The starting design is a 72-residue helical minibinder that lays its second and third helices against its target, a plasmid stabilization system protein from Gammaproteobacteria. Every structure and binding outcome here is a computed prediction, and none comes from an experiment.

Target sequence: MNYEFHPAAEAEFLESVGFYDSRVRGLGAAFIAEFERTIELIAQSPGQRPLECAPDIRRAPMHRFPFSLLYRERRAVIQILAVAHDRRRPQYWLGRV

Starting binder: SERVRRLREEFHREVRTLPPDDQRFFRGLYRKNMARAASFGGEEEDESSAEDLEFLLGAVAEYERRLRAAAR

Predicted complex (target, then binder):
């Protein structure tokens, strides 16, 4: 199953990769790997996780990093709405739907 | 398990030698990973803990190498 970014989520993803890579060489690559692993888990069962926001927005936590992916499935594509740090305000990404 | 205990002790030993901001950074990752591992329990918790501790120790070691290089 394919995925796509909302533009704001893509910006969040790239900023986070840069941040971790600036802290420790190779840590940005690890962030990317965990993001891709999380996408794979979502793709295995897109409707499995509880709704974060009705009718179709769900949250998947990333392993190792304090981030979660906010996503929905539309027309057999996973749309990533946010790559959200755990400390961000709840539902700050609602304007993206 | 004894391996997880040794890895945990090593992590804390290495991190406390770092500047305060760096200690907070690595301990933040540590807390996230150990909280997730604890949700599994049993043998799976030990395996997850060991994998994550090895990841964290690798990151700390790489950071320390860069600090030493920069100090010269």
């Amino acid at each position: 199953m394919n995925y796509e970014f909302h533009p704001a989520a893509e910006a969040e993803f790239l900023e986070s990769v840069g941040f971790y890579d600036s802290r420790v060489r190779g840590l940005g690559a690890a962030f990317i790997a965990e993001f891709e692993r999380t996408i794979e888990l979502i793709a295995q069962s897109p409707g499995q996780r509880p709704l974060e926001c009705a009718p179709d927005i769900r949250r998947a936590p990333m392993h190792r990093f304090p981030f979660s992916l906010l996503y929905r499935e539309r027309r057999a594509v996973i749309q990533i709405l946010a790559v959200a740090h755990d400390r961000r305000r709840p539902q700050y990404w609602l304007g993206r739907v | 398990s004894e391996r997880v205990r040794r890895l945990r002790e090593e992590f804390h030993r290495e991190v406390r030698t770092l500047p305060p901001d760096d200690q907070r950074f690595f301990r933040g990752l540590y807390r996230k990973n150990m909280a997730r591992a604890a949700s599994f329990g049993g043998e799976e918790e030990d395996e997850s803990s060991a994998e994550d501790l090895e990841f964290l120790l690798g990151a700390v070691a790489e950071y320390e190498r860069r600090l030493r290089a920069a100090a010269r």

On binder helix 2, Phe25 nestles among the target's Phe19, Tyr20, Arg23 and Leu27, while binder Leu29, Lys32, Asn33 and Arg36 follow a target loop from His63 to Pro66. On helix 3, Asp52 pairs with target Arg64, Phe55 lies against target Leu27, Ala30 and Arg64, and Glu62 pairs with target Arg25. This design is our first baseline, and a variant replaces it only by improving on it.

## Lysine at 26

If we swap the binder's phenylalanine 26 to lysine, does it still hold the target as well? No, it is predicted to hold far less well. Phe26 rests against target Val24, whereas the lysine variant finds no reliable placement on the target. A charged side chain is probably a poor partner for that nonpolar valine.

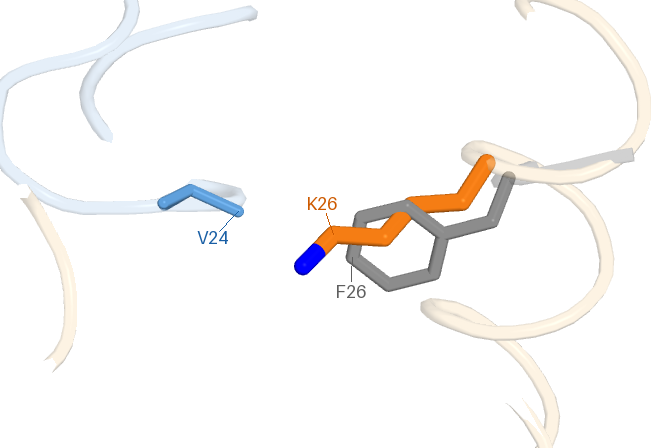
Phenylalanine 26 to lysine beside target Val24, with the old side chain in gray, the new one in orange and the target in blue. Only one of the repeated predictions is pictured each time, with dashes for its possible hydrogen bonds; some don't hold up in repeat predictions, and the text doesn't count them.

## Valine at 25

Imagine changing only phenylalanine 25 to valine. How would affinity compare? Predicted affinity is far lower. The ring fits among target Phe19, Tyr20, Arg23 and Leu27, and with valine the binder's position becomes uncertain. Valine is also hydrophobic, so the likely problem is its shorter reach or its lack of a flat aromatic face.

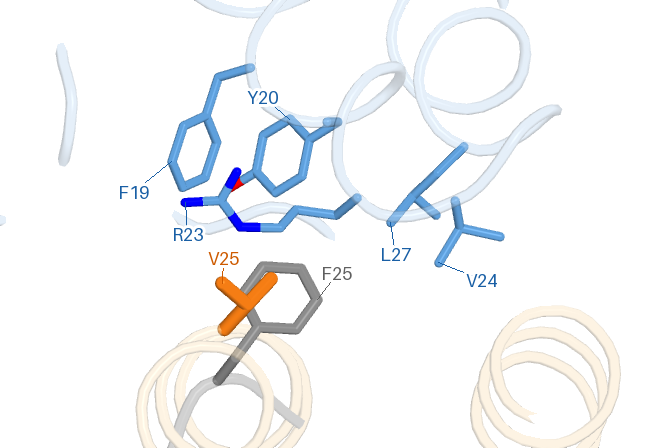
Phenylalanine 25 to valine, with target Phe19, Tyr20, Arg23 and Leu27.

## Glutamate at 25

Is phenylalanine 25 to glutamate enhancing, reducing or neutral? It sharply reduces modelled affinity, and again no dependable complex emerges. Glutamate could in principle pair with target Arg23, but putting a charge where the ring met target Phe19, Tyr20 and Leu27 probably costs much more than that would repay.

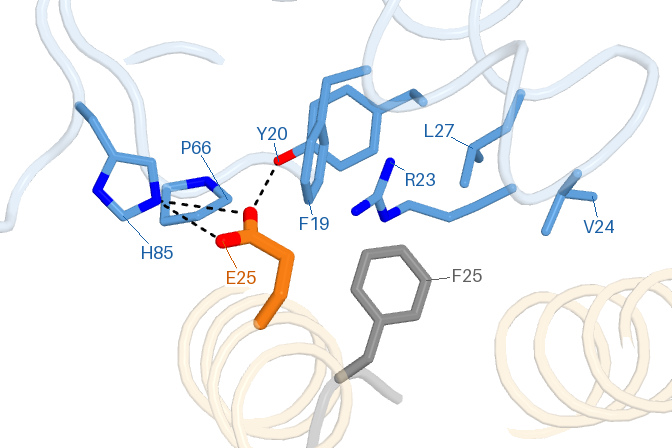
Phenylalanine 25 to glutamate, with target residues including Phe19, Tyr20, Arg23 and Leu27.

## Positions 25 and 55

Suppose we order phenylalanine 25 to isoleucine together with phenylalanine 55 to tryptophan. Should we expect better or worse binding? Far worse, by prediction. Both original rings touch target Leu27, and the variant has no trustworthy arrangement to inspect. Isoleucine may share valine's shortcomings, and tryptophan may crowd target Ala30 and Arg64, but we cannot separate the swaps.

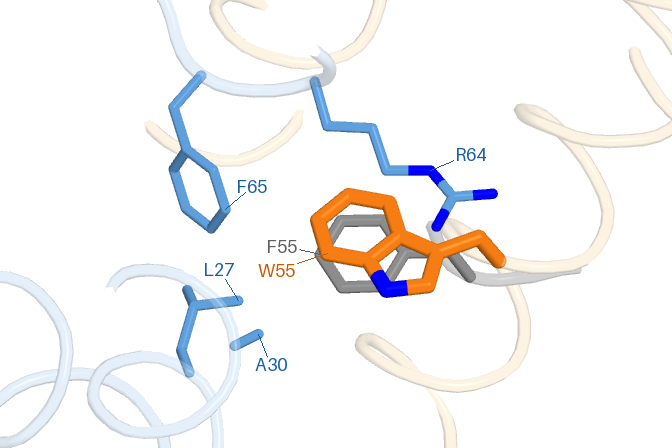
Phenylalanine 55 to tryptophan, with target Leu27, Ala30, Arg64 and Phe65.

## Tryptophan at 32

Does the binder keep its grip after lysine 32 to tryptophan? Yes, and its predicted grip is far stronger. Lysine lies along target Phe65 and Pro66 and forms a salt bridge with Asp86. Tryptophan gives up the bridge but still touches those residues, adds target Arg64, and hydrogen bonds to the backbone of target Met62 and Phe65. A flat ring bearing a polar nitrogen seems to suit this loop better than a flexible, charged chain. This variant becomes the baseline.

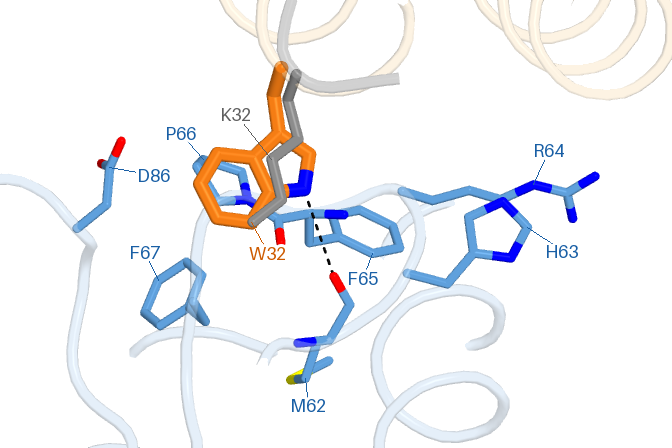
Lysine 32 to tryptophan, with target Met62 through Phe67 and Asp86.

## Histidine at 32

Picture the new baseline with just tryptophan 32 to histidine. Where does affinity land? It is computed to be roughly unchanged. The smaller ring loses touch with target Asp86 but keeps the backbone hydrogen bonds and the packing against target Arg64, Phe65 and Pro66. Those shared contacts apparently matter more than bulk. The baseline keeps Trp32.

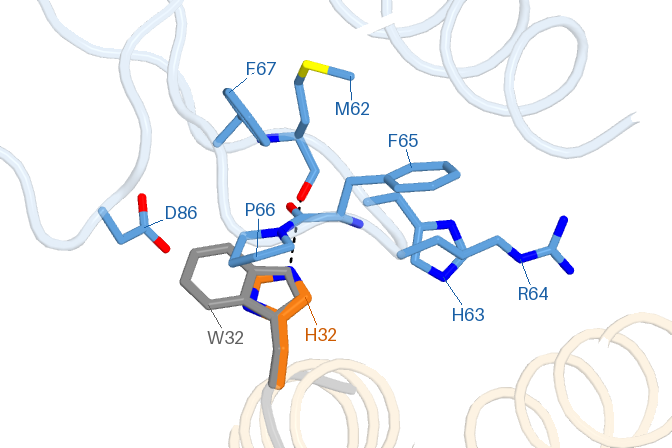
Tryptophan 32 to histidine, with target Met62 through Phe67 and Asp86.

## Positions 32, 36 and 66

How would you classify tryptophan 32 to histidine combined with arginine 36 to tyrosine and arginine 66 to glutamine? The set enhances predicted affinity. His32 preserves the hydrogen bonds to the loop, and Tyr36 leans on target His63, though without arginine's hydrogen bond. Binder Arg66 sits near another positive charge, target Arg25, whereas neutral Gln66 bonds to that residue's backbone and touches target Val24.

Since histidine alone changes little, the gain plausibly involves the other swaps, perhaps through relief of that repulsion. All three carry forward.

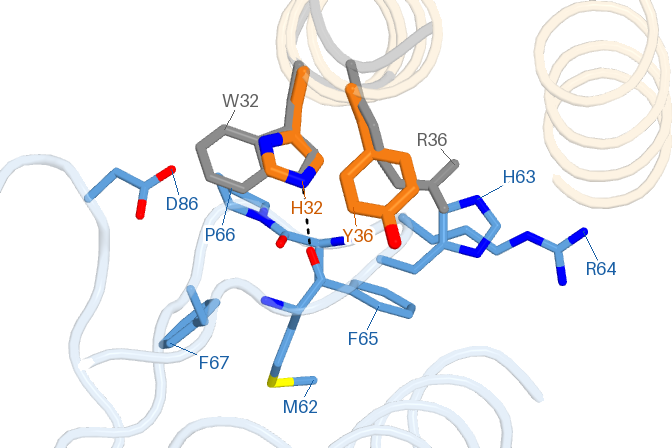
Tryptophan 32 to histidine and arginine 36 to tyrosine, with target Met62 through Phe67 and Asp86.

## Positions 22 and 48

Would aspartate 22 to tryptophan with serine 48 to threonine bind better or worse? Neither, as predicted binding is about the same. Position 22 trades a salt bridge with target Arg23 for packing against Arg23 and Val24, while position 48 only grazes target His63 either way. Elsewhere, binder Tyr36 reaches target Met62, but binder Asp21 loses its bridge to Arg23, and binder Phe26 and Tyr63 leave Val24. Gains and losses may cancel, and the baseline stays.

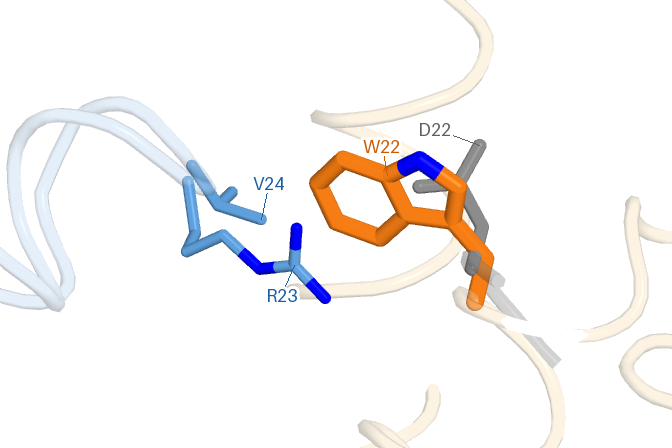
Aspartate 22 to tryptophan, with target Arg23 and Val24.

## Tyrosine at 55

With phenylalanine 55 to tyrosine, does the binder hold on as before? No, its modelled hold is weaker. The ring still meets target Leu27 and Arg64 but loses Ala30, and binder Glu62 no longer lies along target Arg25. Tyrosine adds only a hydroxyl, which suggests that this largely nonpolar spot has little room for one. Phe55 stays.

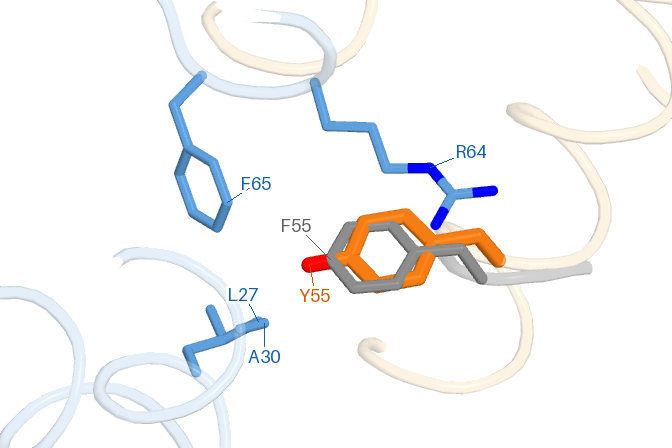
Phenylalanine 55 to tyrosine, with target Leu27, Ala30, Arg64 and Phe65.

## Proline at 62

If the only difference is glutamate 62 to proline, how does affinity compare? It is predicted to be far lower. Glutamate lies against target Val24 and Arg25 and pairs with the arginine's charge, while proline makes no lasting contact. Proline also lacks the backbone NH that a helix uses for hydrogen bonding, so it may distort helix 3.

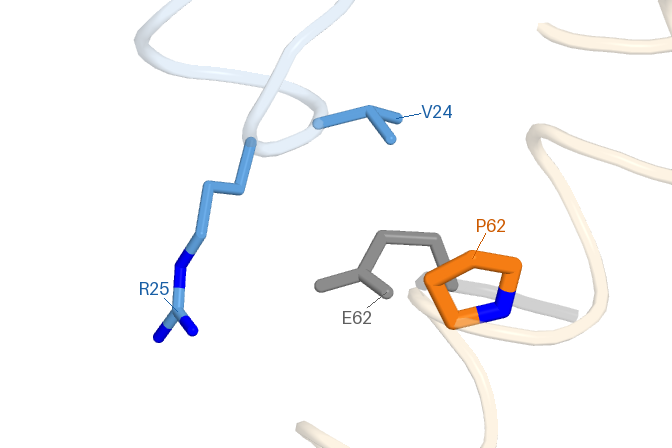
Glutamate 62 to proline, with target Val24 and Arg25.

## Positions 29, 33 and 36

Take leucine 29 to valine, asparagine 33 to leucine and tyrosine 36 to histidine. Enhancing, reducing or neutral? Strongly reducing, in the prediction. Leu29 presses on target Phe65, but the shorter valine merely brushes target Arg64. Leu33 still touches Arg64 but cannot reproduce asparagine's hydrogen bond to its backbone, and His36 remains against target His63. Binder His32 also loses its bond to target Met62, and binder Asp52 its packing against His63. The fit along the loop appears to loosen, though no single swap can be blamed.

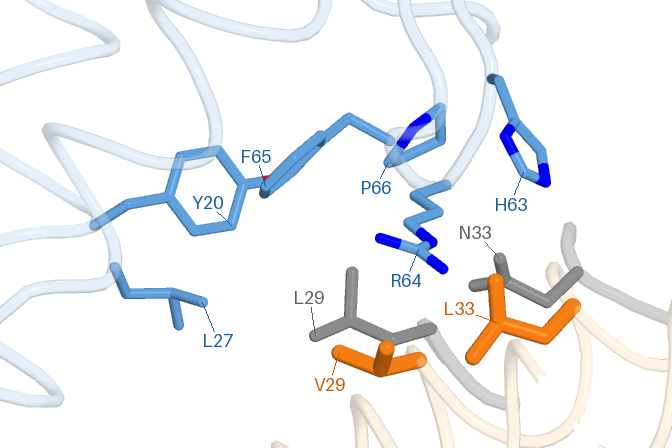
Leucine 29 to valine and asparagine 33 to leucine, with target Tyr20, Leu27 and His63 through Pro66.

## Positions 12, 32 and 66

Say we order histidine 12 to arginine, histidine 32 to leucine and glutamine 66 to arginine. Does binding rise or drop? Predicted binding drops steeply. Position 12, on helix 1, has no stable target contact before or after. Leu32 loses histidine's packing and hydrogen bonds along the loop, and Arg66 loses glutamine's contacts with target Val24 and Arg25. Binder Asp21 also gives up its bridge to target Arg23, and binder Asp52 its packing against target His63. The swaps at 32 and 66 are the likelier causes.

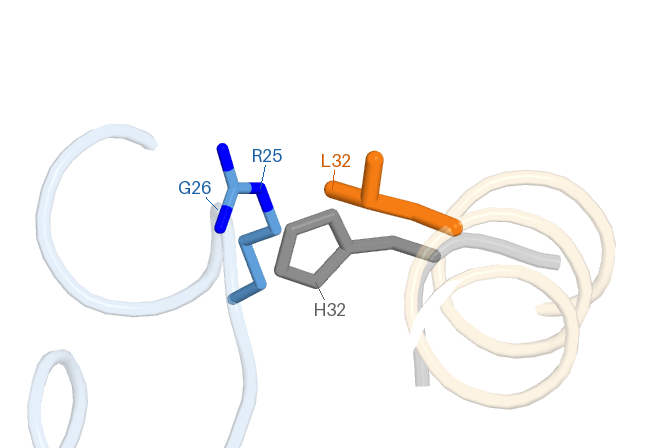
Histidine 32 to leucine, with the old binder overlaid on the new pose and target Arg25 and Gly26 drawn.

## Positions 33 and 36

Does a variant with asparagine 33 to glycine and tyrosine 36 to histidine hold on as well as the baseline? Yes, it is predicted to do about as well. Glycine abandons the contacts with target Arg64, histidine stays against target His63, and binder Arg31 comes near the like charge of target Arg87. Asn33 thus looks dispensable here, which points to Val29 or Leu33 as the trouble in the earlier His36 variant. Neither swap is kept.

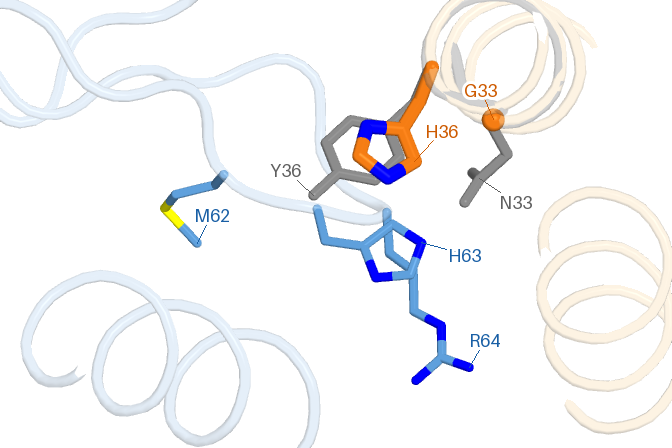
Tyrosine 36 to histidine and asparagine 33 to glycine, with target Met62, His63 and Arg64.

## Positions 36, 52 and 55

Imagine tyrosine 36 to threonine, aspartate 52 to threonine and phenylalanine 55 to lysine together. What becomes of affinity? Computed affinity is far lower, and the binder sits differently. Position 36 moves from target His63 to target Arg25, Thr52 loses aspartate's hold on target His63 and Arg64, and Lys55 only skims target Arg23 and Val24. Removing a salt bridge and a hydrophobic anchor at once probably leaves too little to keep helix 3 in place.

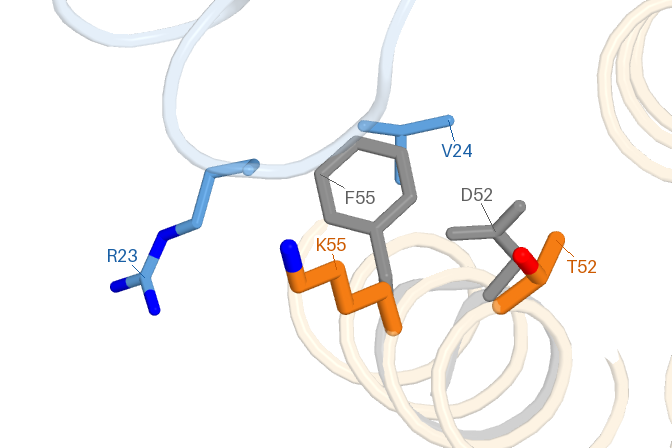
Phenylalanine 55 to lysine and aspartate 52 to threonine, with the old binder overlaid on the new pose and target Arg23 and Val24 drawn.

## Leucine at 52

Does aspartate 52 to leucine count as a gain, a loss or neither? It is a loss in predicted affinity. Leucine still touches target His63 and Arg64, but offers neither the hydrogen bond to the first nor the salt bridge to the second. Binder Phe55 also slips off target Ala30. This site seems to need polar partnership beyond simple contact, and Asp52 stays.

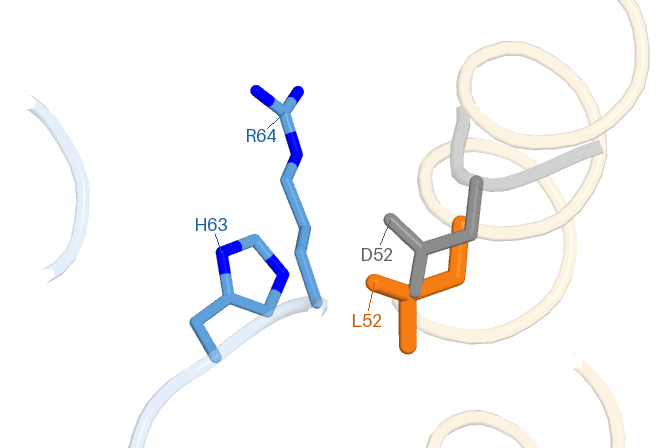
Aspartate 52 to leucine, with target His63 and Arg64.

## Positions 29 and 59

Would leucine 29 to glycine with alanine 59 to glycine give us tighter or looser binding? Much looser binding is predicted. Position 29 loses target Phe65, position 59 loses its faint touch on target Leu27, and binder Asp21 no longer pairs with target Arg23. Glycine both removes packing surface and tends to destabilize helices, and either effect could contribute.

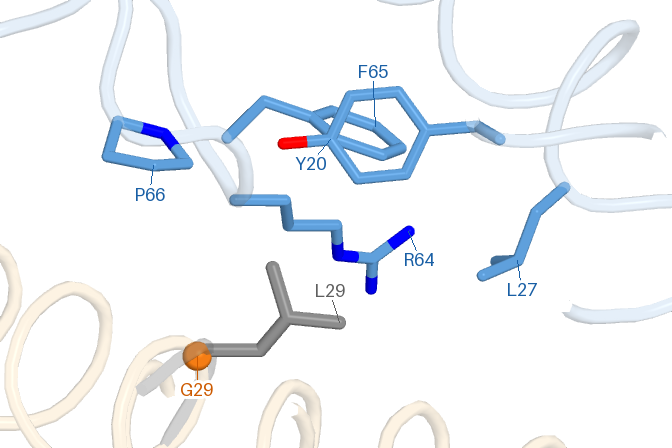
Leucine 29 to glycine, with target Tyr20, Leu27, Arg64, Phe65 and Pro66.

## Positions 39 and 63

After serine 39 to glutamate and tyrosine 63 to leucine, is the hold as good as before? Yes, and it is predicted to be better. The swapped residues' contacts do not explain why: position 39 makes no lasting contact either way, and Leu63 only grazes target Arg23 and Val24, where tyrosine rested on Val24. Elsewhere, binder Phe26 leaves Val24, while binder Leu29 gains target Pro66 and binder Tyr36 gains target Pro61 and Met62. The binder may be settling toward the loop. Both swaps enter the baseline.

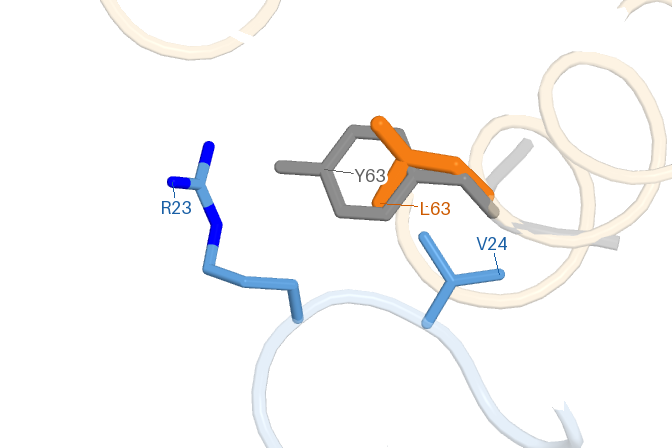
Tyrosine 63 to leucine, with target Arg23 and Val24.

## Glutamine at 62

Consider this baseline with only glutamate 62 to glutamine. How do the two compare? Their predicted affinities are similar. Glutamine loses the salt bridge with target Arg25 but still lies against Val24 and Arg25. The charge therefore seems to add little, and proline's cost more likely reflects lost packing or a disturbed helix. The baseline keeps Glu62.

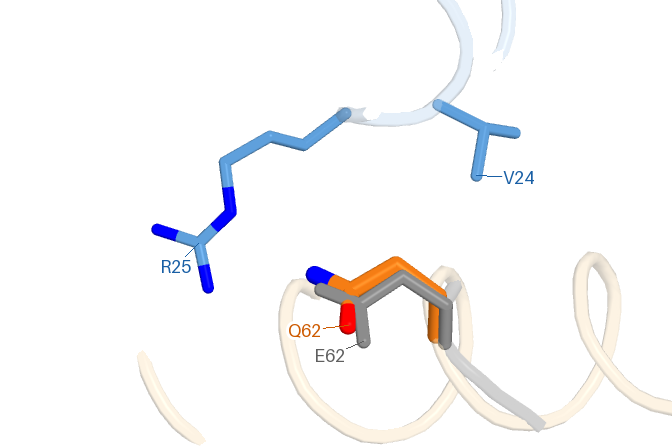
Glutamate 62 to glutamine, with target Val24 and Arg25.

## What the target wants

The best design overall is predicted to bind far better than the start. It carries lysine 32 to histidine, arginine 36 to tyrosine, serine 39 to glutamate, tyrosine 63 to leucine and arginine 66 to glutamine.

Final binder: SERVRRLREEFHREVRTLPPDDQRFFRGLYRHNMAYAAEFGGEEEDESSAEDLEFLLGAVAELERQLRAAAR

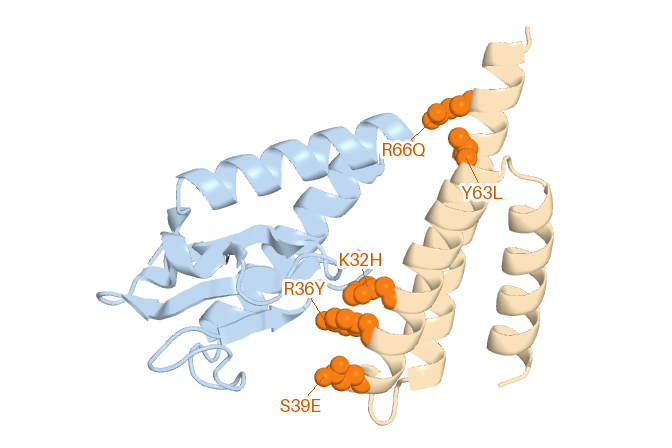
The whole final complex, with the target in pale blue, the binder in pale orange and side chains that differ from the start as orange spheres.

The predictions favor a hydrophobic center on the binder: phenylalanine at 25 against the target helix bearing Phe19 and Tyr20, phenylalanine at 55 beside target Leu27 and Ala30, and probably leucine at 29 against target Phe65. Along the target loop, they favor a hydrogen-bonding ring at binder position 32, either histidine or tryptophan, and aspartate at 52 for target His63 and Arg64. A ring at 36 and neutral glutamine at 66 also appear suitable, though that evidence comes from combined swaps. Position 62 accepts glutamate or glutamine, and positions 22 and 33 show some latitude.

The predictions disfavor a smaller or charged side chain at 25, lysine at 26, a hydroxyl on the ring at 55, leucine at 52 and proline at 62. Less directly, they argue against shortening Leu29 or placing a positive charge at 66 beside target Arg25.